Interviewer: The target is the Defective in cullin neddylation protein from Neoptera, with this sequence: MMARKRRSTTEINTAENASVPKRRYTSAQRTHLEEMMVFNHKKCLSWYHKYTNDVGELGPEGMEKFCMDIGVDPEDLVMLVLAWKMSAKSMGYFSSAEWLKGLTELQCDSVKKLQSKLESLRLYFNDPLAFKSIYRYAYDFARDKDQRSMDIETAKLMLNLLLGKQWKLYTLFAKFIDQSKYRVINKDQWCNILEFSRSIATDLANYDIDGAWPVMLDEFVDWIKNSNS

The starting binder is a nanobody, with this sequence: AVQLQASGGGFVQPGGSLRLSCAASGFTNGGFRMNWFRQAPGKEREFVSEIKVRDGRTYYADSVKGRFTISRDNSKNTVYLQMNSLRAEDTATYYCAKTVRIPLTGVERQYWGQGTQVTVSS

A model of the two together, with the target as the first chain:
Amino acid sequence: MMARKRRSTTEINTAENASVPKRRYTSAQRTHLEEMMVFNHKKCLSWYHKYTNDVGELGPEGMEKFCMDIGVDPEDLVMLVLAWKMSAKSMGYFSSAEWLKGLTELQCDSVKKLQSKLESLRLYFNDPLAFKSIYRYAYDFARDKDQRSMDIETAKLMLNLLLGKQWKLYTLFAKFIDQSKYRVINKDQWCNILEFSRSIATDLANYDIDGAWPVMLDEFVDWIKNSNS
Amino acid sequence: AVQLQASGGGFVQPGGSLRLSCAASGFTNGGFRMNWFRQAPGKEREFVSEIKVRDGRTYYADSVKGRFTISRDNSKNTVYLQMNSLRAEDTATYYCAKTVRIPLTGVERQYWGQGTQVTVSS
Repeated sequence: MMARKRRSTTEINTAENASVPKRRYTSAQRTHLEEMMVFNHKKCLSWYHKYTNDVGELGPEGMEKFCMDIGVDPEDLVMLVLAWKMSAKSMGYFSSAEWLKGLTELQCDSVKKLQSKLESLRLYFNDPLAFKSIYRYAYDFARDKDQRSMDIETAKLMLNLLLGKQWKLYTLFAKFIDQSKYRVINKDQWCNILEFSRSIATDLANYDIDGAWPVMLDEFVDWIKNSNS
Repeated sequence: AVQLQASGGGFVQPGGSLRLSCAASGFTNGGFRMNWFRQAPGKEREFVSEIKVRDGRTYYADSVKGRFTISRDNSKNTVYLQMNSLRAEDTATYYCAKTVRIPLTGVERQYWGQGTQVTVSS
């Protein structure tokens, strides 16, 4: 019955996703219509291949060209949002499947369409649930894939980009890490740093030393208290 | 300012040893990898050795394998090239380079130091 529906005919005009070549227009008319119509899978994939290297991958050189084409600095946080939408596994690379997944969701099959979405993508950082999802995603995205943990230098760079302006204690945390013997951060520590940054008062009055915080954060709190005495 | 300073070059007899060093300063990003290259007069610059900063993995050109050793001192942000069993064809200007990865996109930027002269002759 219905519920399906959607499915039936209704479901399937996947027009959204499947490029449906039924409309027969001249090349110029097709280009114009695609700028005004729903997502075209073949156009999106053809666009991907403008950035691939000799082995068919979009890697760091292609990433630089892509950023240039869409007018985005390679250090712009919007690139992390885009990678997150793609579920990209590794910083510096988009597979064709990752590219299609993210750009299908965004309904962008051209430079101009993606450029028009950049401001809305930046707004994800204002949504606490989206920010948490992006922040947690960033750990595996930025770490070296042959390592189980994120090295401390990578962690400091990423924490500065993600938390450095909004977390009042960030500068103290960075100093604590520099003085510590920590050489890596595991994912539990990474995730709890965000929760700490959101929930613990600047004066530390609500920190529960007997709570479920990782030892690293217990040590940070003690370090602050000893520095203030 | 980003700076790389290579030093330790000099004159040595065939079969002798030298140790080059390259100190890096002014980087806000952690290094991704450090390299040694060399260029003899009238020839193109060629790869000599590489060390990955994170895990210390090393790579060597075939012409120097077994004779040269790249290493690093994390506390000094310095990379070394120990050159043993030197030959006349090792005569060149040796350059160090550092490659960093830009966060988020992995775009690579490479920085070069000034060279240090190594001369191997009897």

Where do they meet?

Designer: Mostly at the binder's CDR3 loop, where I102, P103, L104, T105 and V107 cover a largely hydrophobic patch of target helices and loops. In CDR2, R54 forms salt bridges with target D144 and D151. Numbering runs sequentially along each chain, without an antibody scheme. Every structure and effect here is computed rather than measured, resting on how a prediction model rates the interface.

Interviewer: With that as the baseline, what does T105H do?

Designer: It gives a predicted loss. Threonine sits against target M63, P74 and M79 and hydrogen bonds to the backbones of P74 and G92. With histidine the binder cannot be placed reliably, so I can only infer that the ring is too bulky for this spot. Threonine stays.

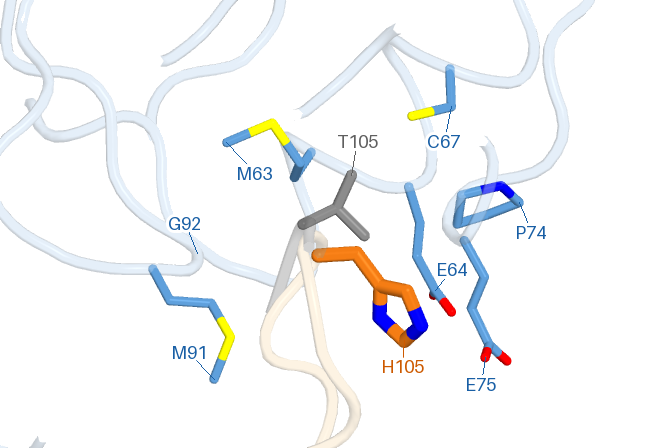
T105H near target M63, P74 and G92, with the old side chain gray, the new one orange and target residues blue. These views use one predicted model apiece and draw its polar contacts as dashes; the text follows the consensus of the predictions, so the two can differ.

Interviewer: What about N29E together with T105R?

Designer: Predicted binding is far weaker, and neither is kept. N29, in CDR1, has no consistent target contact, whereas T105 is closely surrounded. The variant has no dependable pose. A long, charged arginine in threonine's niche is a plausible cause, but the pair doesn't separate the two effects.

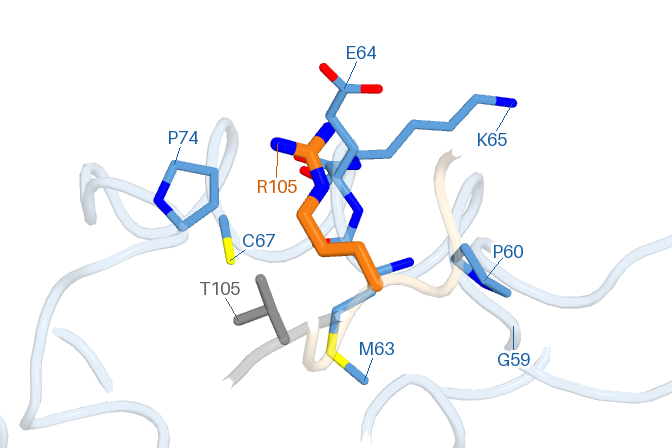
T105R, with the variant laid onto the earlier design's pose, near target M63, E64, C67 and P74.

Interviewer: How does R57Y in CDR2 fare?

Designer: Predicted binding is about the same. Neither arginine nor tyrosine holds a steady contact with the target here, which may be why trading a charge for a ring matters so little. The baseline stands.

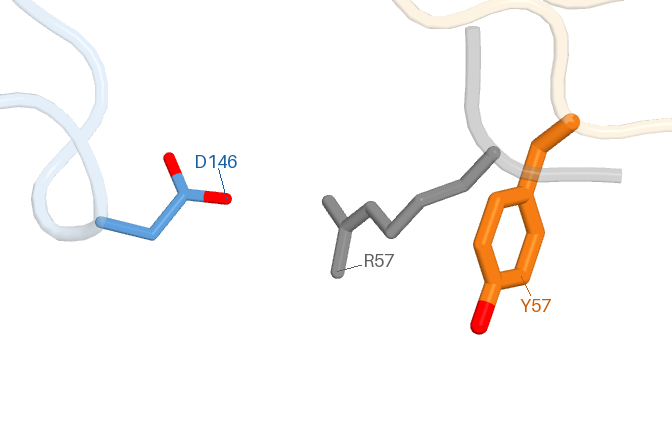
R57Y beside target D146.

Interviewer: And R57P?

Designer: Again there is essentially no predicted change. Proline restricts the backbone, but the loop seems to tolerate that, and like arginine it finds no lasting partner on the target. R57 remains.

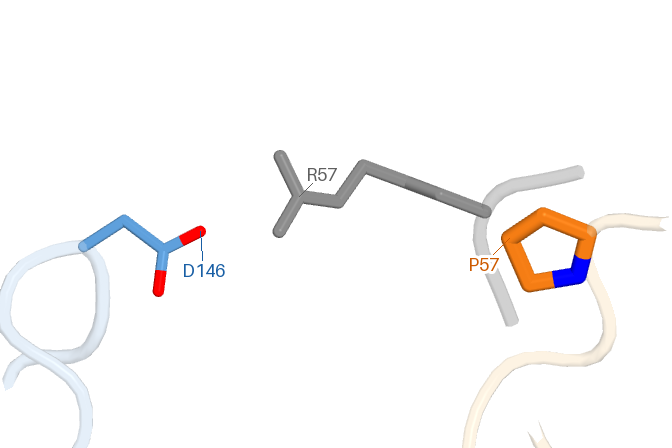
R57P beside target D146.

Interviewer: What happens with V107M in CDR3?

Designer: A predicted loss, so valine stays. It rests against target E64 and P74, while the methionine variant has no trustworthy placement. A compact, branched side chain may fit between that helix and loop better than a long, flexible one.

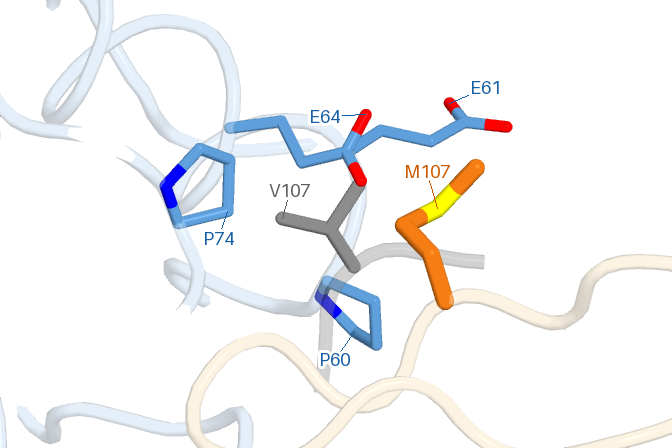
V107M near target P60, E61, E64 and P74.

Interviewer: And R101Y, in the same loop?

Designer: Predicted binding is weaker. Arginine hydrogen bonds to the backbone of target M91, and tyrosine may lack the reach or geometry to replace it. The variant's pose is too uncertain to confirm that, and the baseline keeps R101.

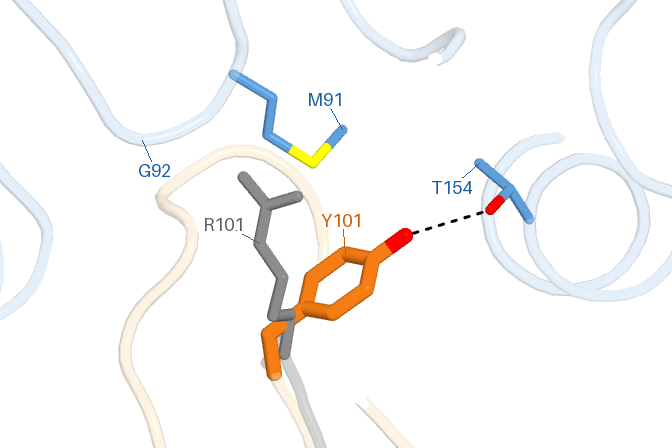
R101Y near target M91, G92 and T154.

Interviewer: What does G31I in CDR1 do?

Designer: It brings a predicted gain. Glycine has no steady contact, while isoleucine lies against E153 and L157 on a target helix. The added nonpolar packing probably helps, even though binder T105 loses its backbone hydrogen bond to target G92. G31I joins the baseline.

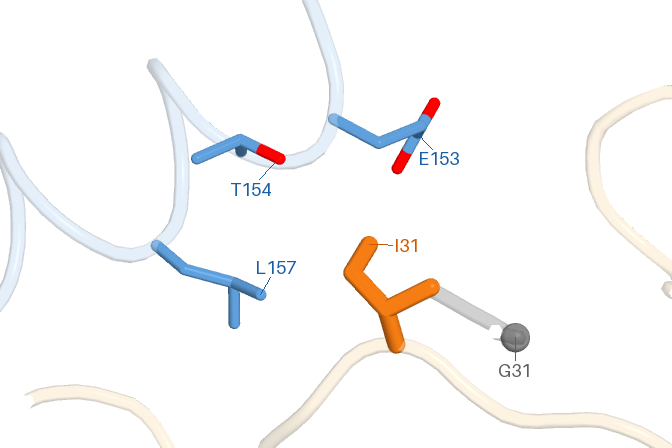
G31I with target E153, T154 and L157.

Interviewer: How about R54S in CDR2?

Designer: Predicted binding is stronger, and the edit is carried forward. In the baseline, arginine touches target D151 and E153, with a salt bridge to D151 and a hydrogen bond to T154. Serine keeps only the E153 contact, so the local contacts don't explain the gain. Elsewhere, binder N29 gains a hydrogen bond to target E75 and binder R101 settles against target M91, although binder D55 comes close to the like-charged target D144. Perhaps the smaller residue lets the loops seat better.

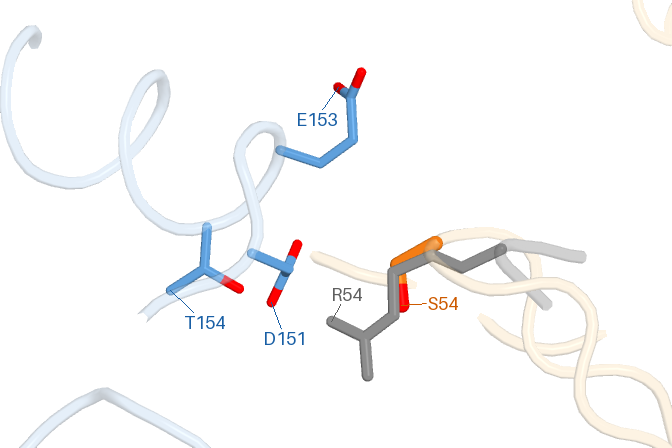
R54S with target D151, E153 and T154.

Interviewer: What comes of combining L104H and V107P?

Designer: A large predicted loss, and both are dropped. L104 nestles among target L77, L80, M158 and L161, and V107 meets target M63, E64 and P74. No reliable pose emerges for the variant. Histidine would bring polarity into a greasy pocket, and proline could distort CDR3, so either or both may be responsible.

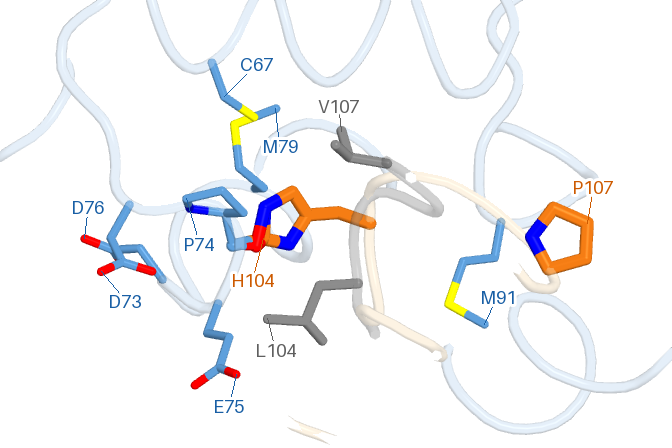
L104H and V107P, with target residues including P74, E75, M79 and M91.

Interviewer: And N29S?

Designer: Predicted binding holds about level. Asparagine's hydrogen bond to target E75 gives way to serine's glancing contact with E75 and L157, and binder I31 loses touch with target E153. Those interactions seem to count for little. The baseline keeps N29.

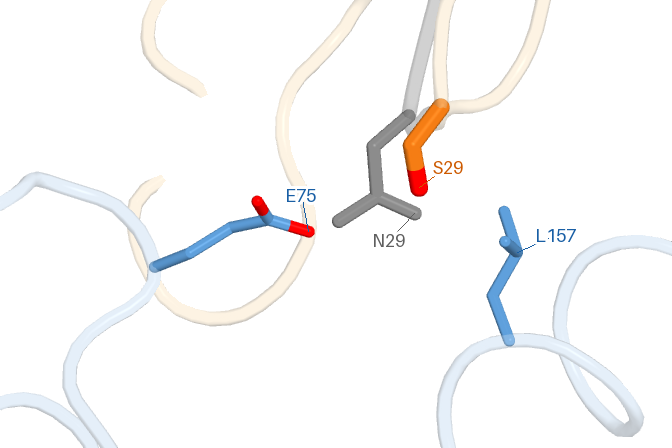
N29S near target E75 and L157.

Interviewer: What does L104W do?

Designer: It yields a predicted gain and enters the baseline. Tryptophan keeps leucine's contacts with target L77, L80, M158 and L161 and also reaches A138, F141 and L162, suggesting that the pocket has room leucine leaves unfilled. Binder P103 also picks up target M158. That apparently outweighs the costs: binder N29 loses its bond to target E75, binder I31 leaves target E153 and L157, and binder D55 nears another acid, target D151.

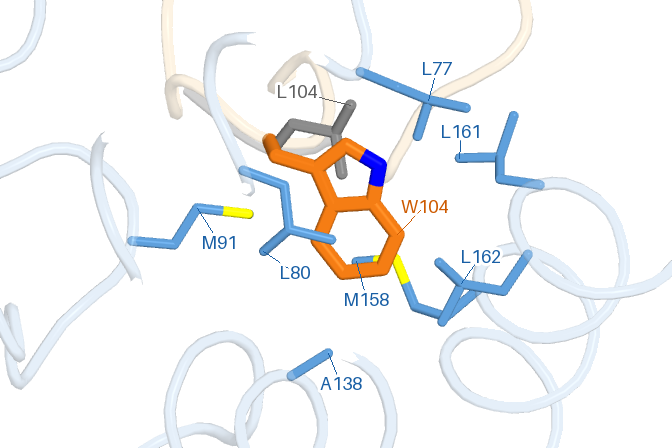
L104W among target L77, L80, A138, M158, L161 and L162.

Interviewer: And W104I?

Designer: Predicted binding is weaker. Isoleucine touches target L77, M79, L80, M158 and L161 but misses A138, F141 and L162. Packing also disappears between binder R57 and target Q147, and between binder R101 and target M91. As with leucine, being hydrophobic seems no substitute for filling the pocket. Tryptophan stays.

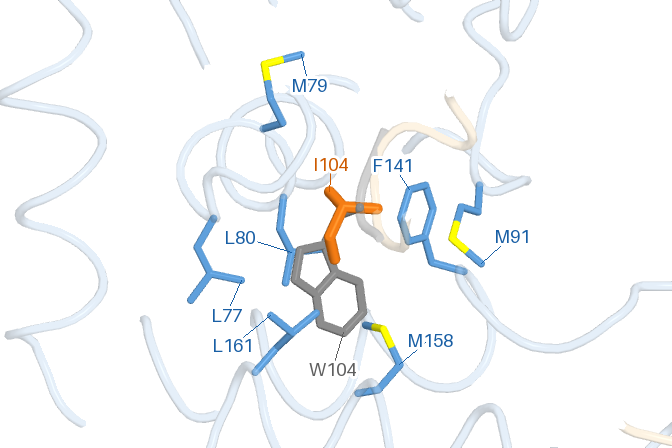
W104I among target L77, M79, L80, F141, M158 and L161.

Interviewer: How does N29I fare?

Designer: The predicted loss is large, so N29 remains. Asparagine only grazes target L157 and isoleucine has no steady contact, which hardly explains the drop. Farther away, binder K52 loses its salt bridge to target D144. Yet binder F32 gains contact with target E153, binder W104 touches target E75 and bonds to its backbone, and binder D55 moves clear of the target's aspartates. The interface seems to rearrange, but the cause of the loss is unclear.

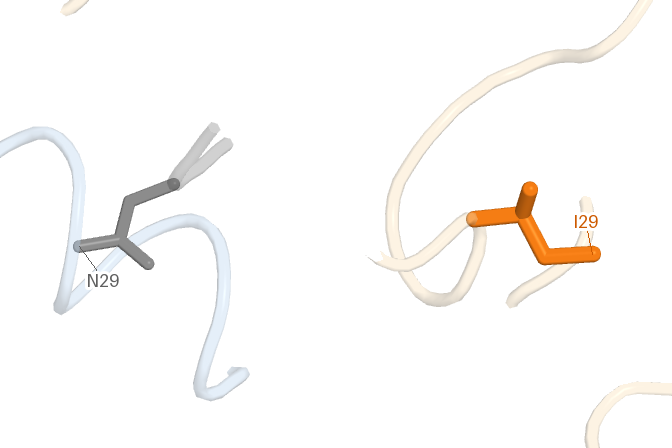
N29I, with the old binder laid onto the new pose and no target residue close enough to be drawn.

Interviewer: What about R33Y in CDR1 with T99Y in CDR3?

Designer: Together they make predicted binding stronger, and both are carried forward. Neither original residue has a steady target contact. Y33 just brushes target D144, and Y99 still has no regular partner. Meanwhile binder K52 gains a salt bridge to target D151, binder D55 presses against that same aspartate, and binder E108 meets target P60, while binder R101 loses its packing against target M91. The benefit may be indirect, through loop positioning, and neither tyrosine can be credited alone.

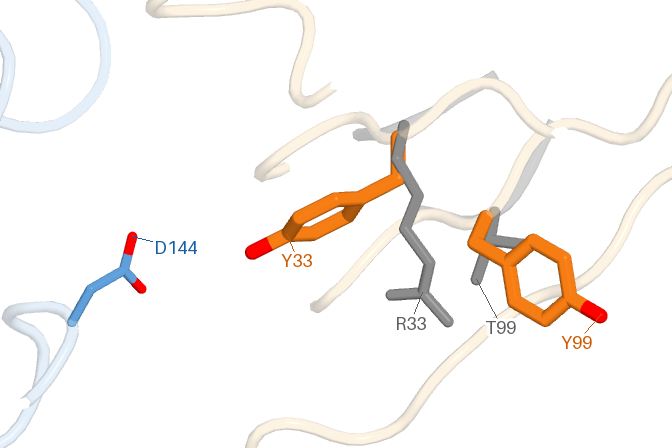
R33Y and T99Y, with target D144.

Interviewer: And R101E with W104L?

Designer: Predicted binding is far weaker, and the baseline stands. Glutamate loses arginine's hydrogen bond to the backbone of target M91, and leucine gives up target A138, F141 and L162. The pose shifts as well. Binder E50 pairs with target R4 and binder S54 touches target E153, but binder I31 leaves target T154 and binder K52 loses its bridge to target D151. Both edits remove plausible anchors, and their shares can't be separated.

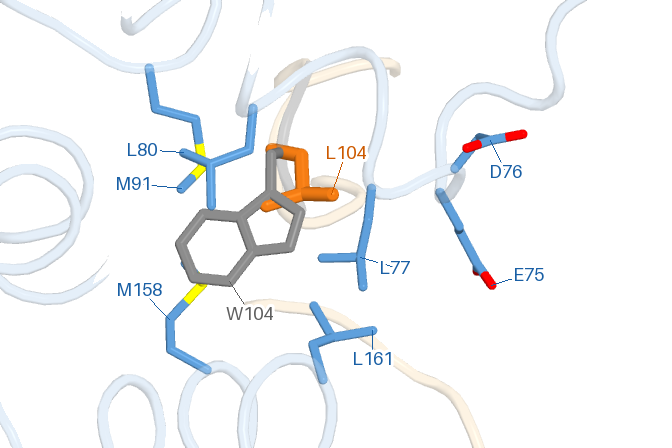
W104L among target L77, L80, M91, M158 and L161.

Interviewer: Which design ranks best overall?

Designer: The one carrying G31I, R33Y, R54S, T99Y and L104W. Its predicted binding is far stronger than the start's, and its interface is modelled with confidence. Its sequence is: AVQLQASGGGFVQPGGSLRLSCAASGFTNGIFYMNWFRQAPGKEREFVSEIKVSDGRTYYADSVKGRFTISRDNSKNTVYLQMNSLRAEDTATYYCAKYVRIPWTGVERQYWGQGTQVTVSS

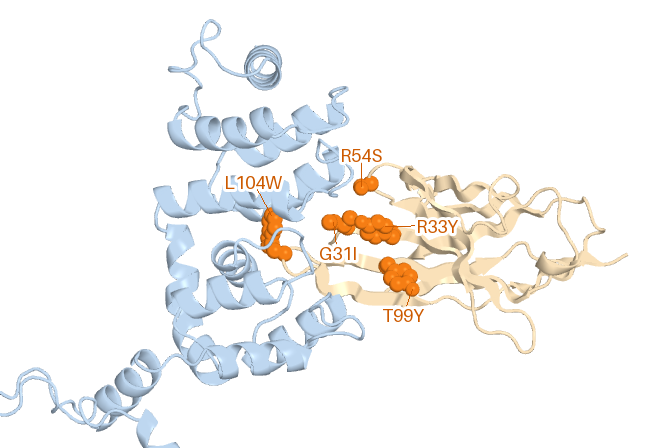
The whole final complex, with the target pale blue, the binder pale orange and side chains that differ from the start as orange spheres.

Interviewer: So what does this target want from a binder?

Designer: The predictions favor a CDR3 anchored by a large aromatic side chain at 104, where tryptophan outdoes leucine and isoleucine in the pocket lined by target L77, L80, A138, F141, M158, L161 and L162. Binder I102 and P103 add packing beside it. Compact residues are favored nearby, with threonine at 105 for its snug fit and backbone hydrogen bonds, and valine at 107. Arginine at 101 reaches the backbone of target M91.

Outside CDR3, they favor isoleucine at 31, which ends up against target T154, and a small serine at 54, which ends up hydrogen bonded to target D151. The tyrosines at 33 and 99 are supported only as a pair. Positive binder residues meet the target's acidic rim: K52 pairs with D144 and D151, R109 with E64, and R57 with D144 and D146, although R57 is replaceable in the starting design, where it lacks those contacts.

The predictions argue against shrinking 104, putting larger residues at 105 or 107, giving up arginine at 101, or placing isoleucine at 29, which is costly despite that position's slight contact with the target.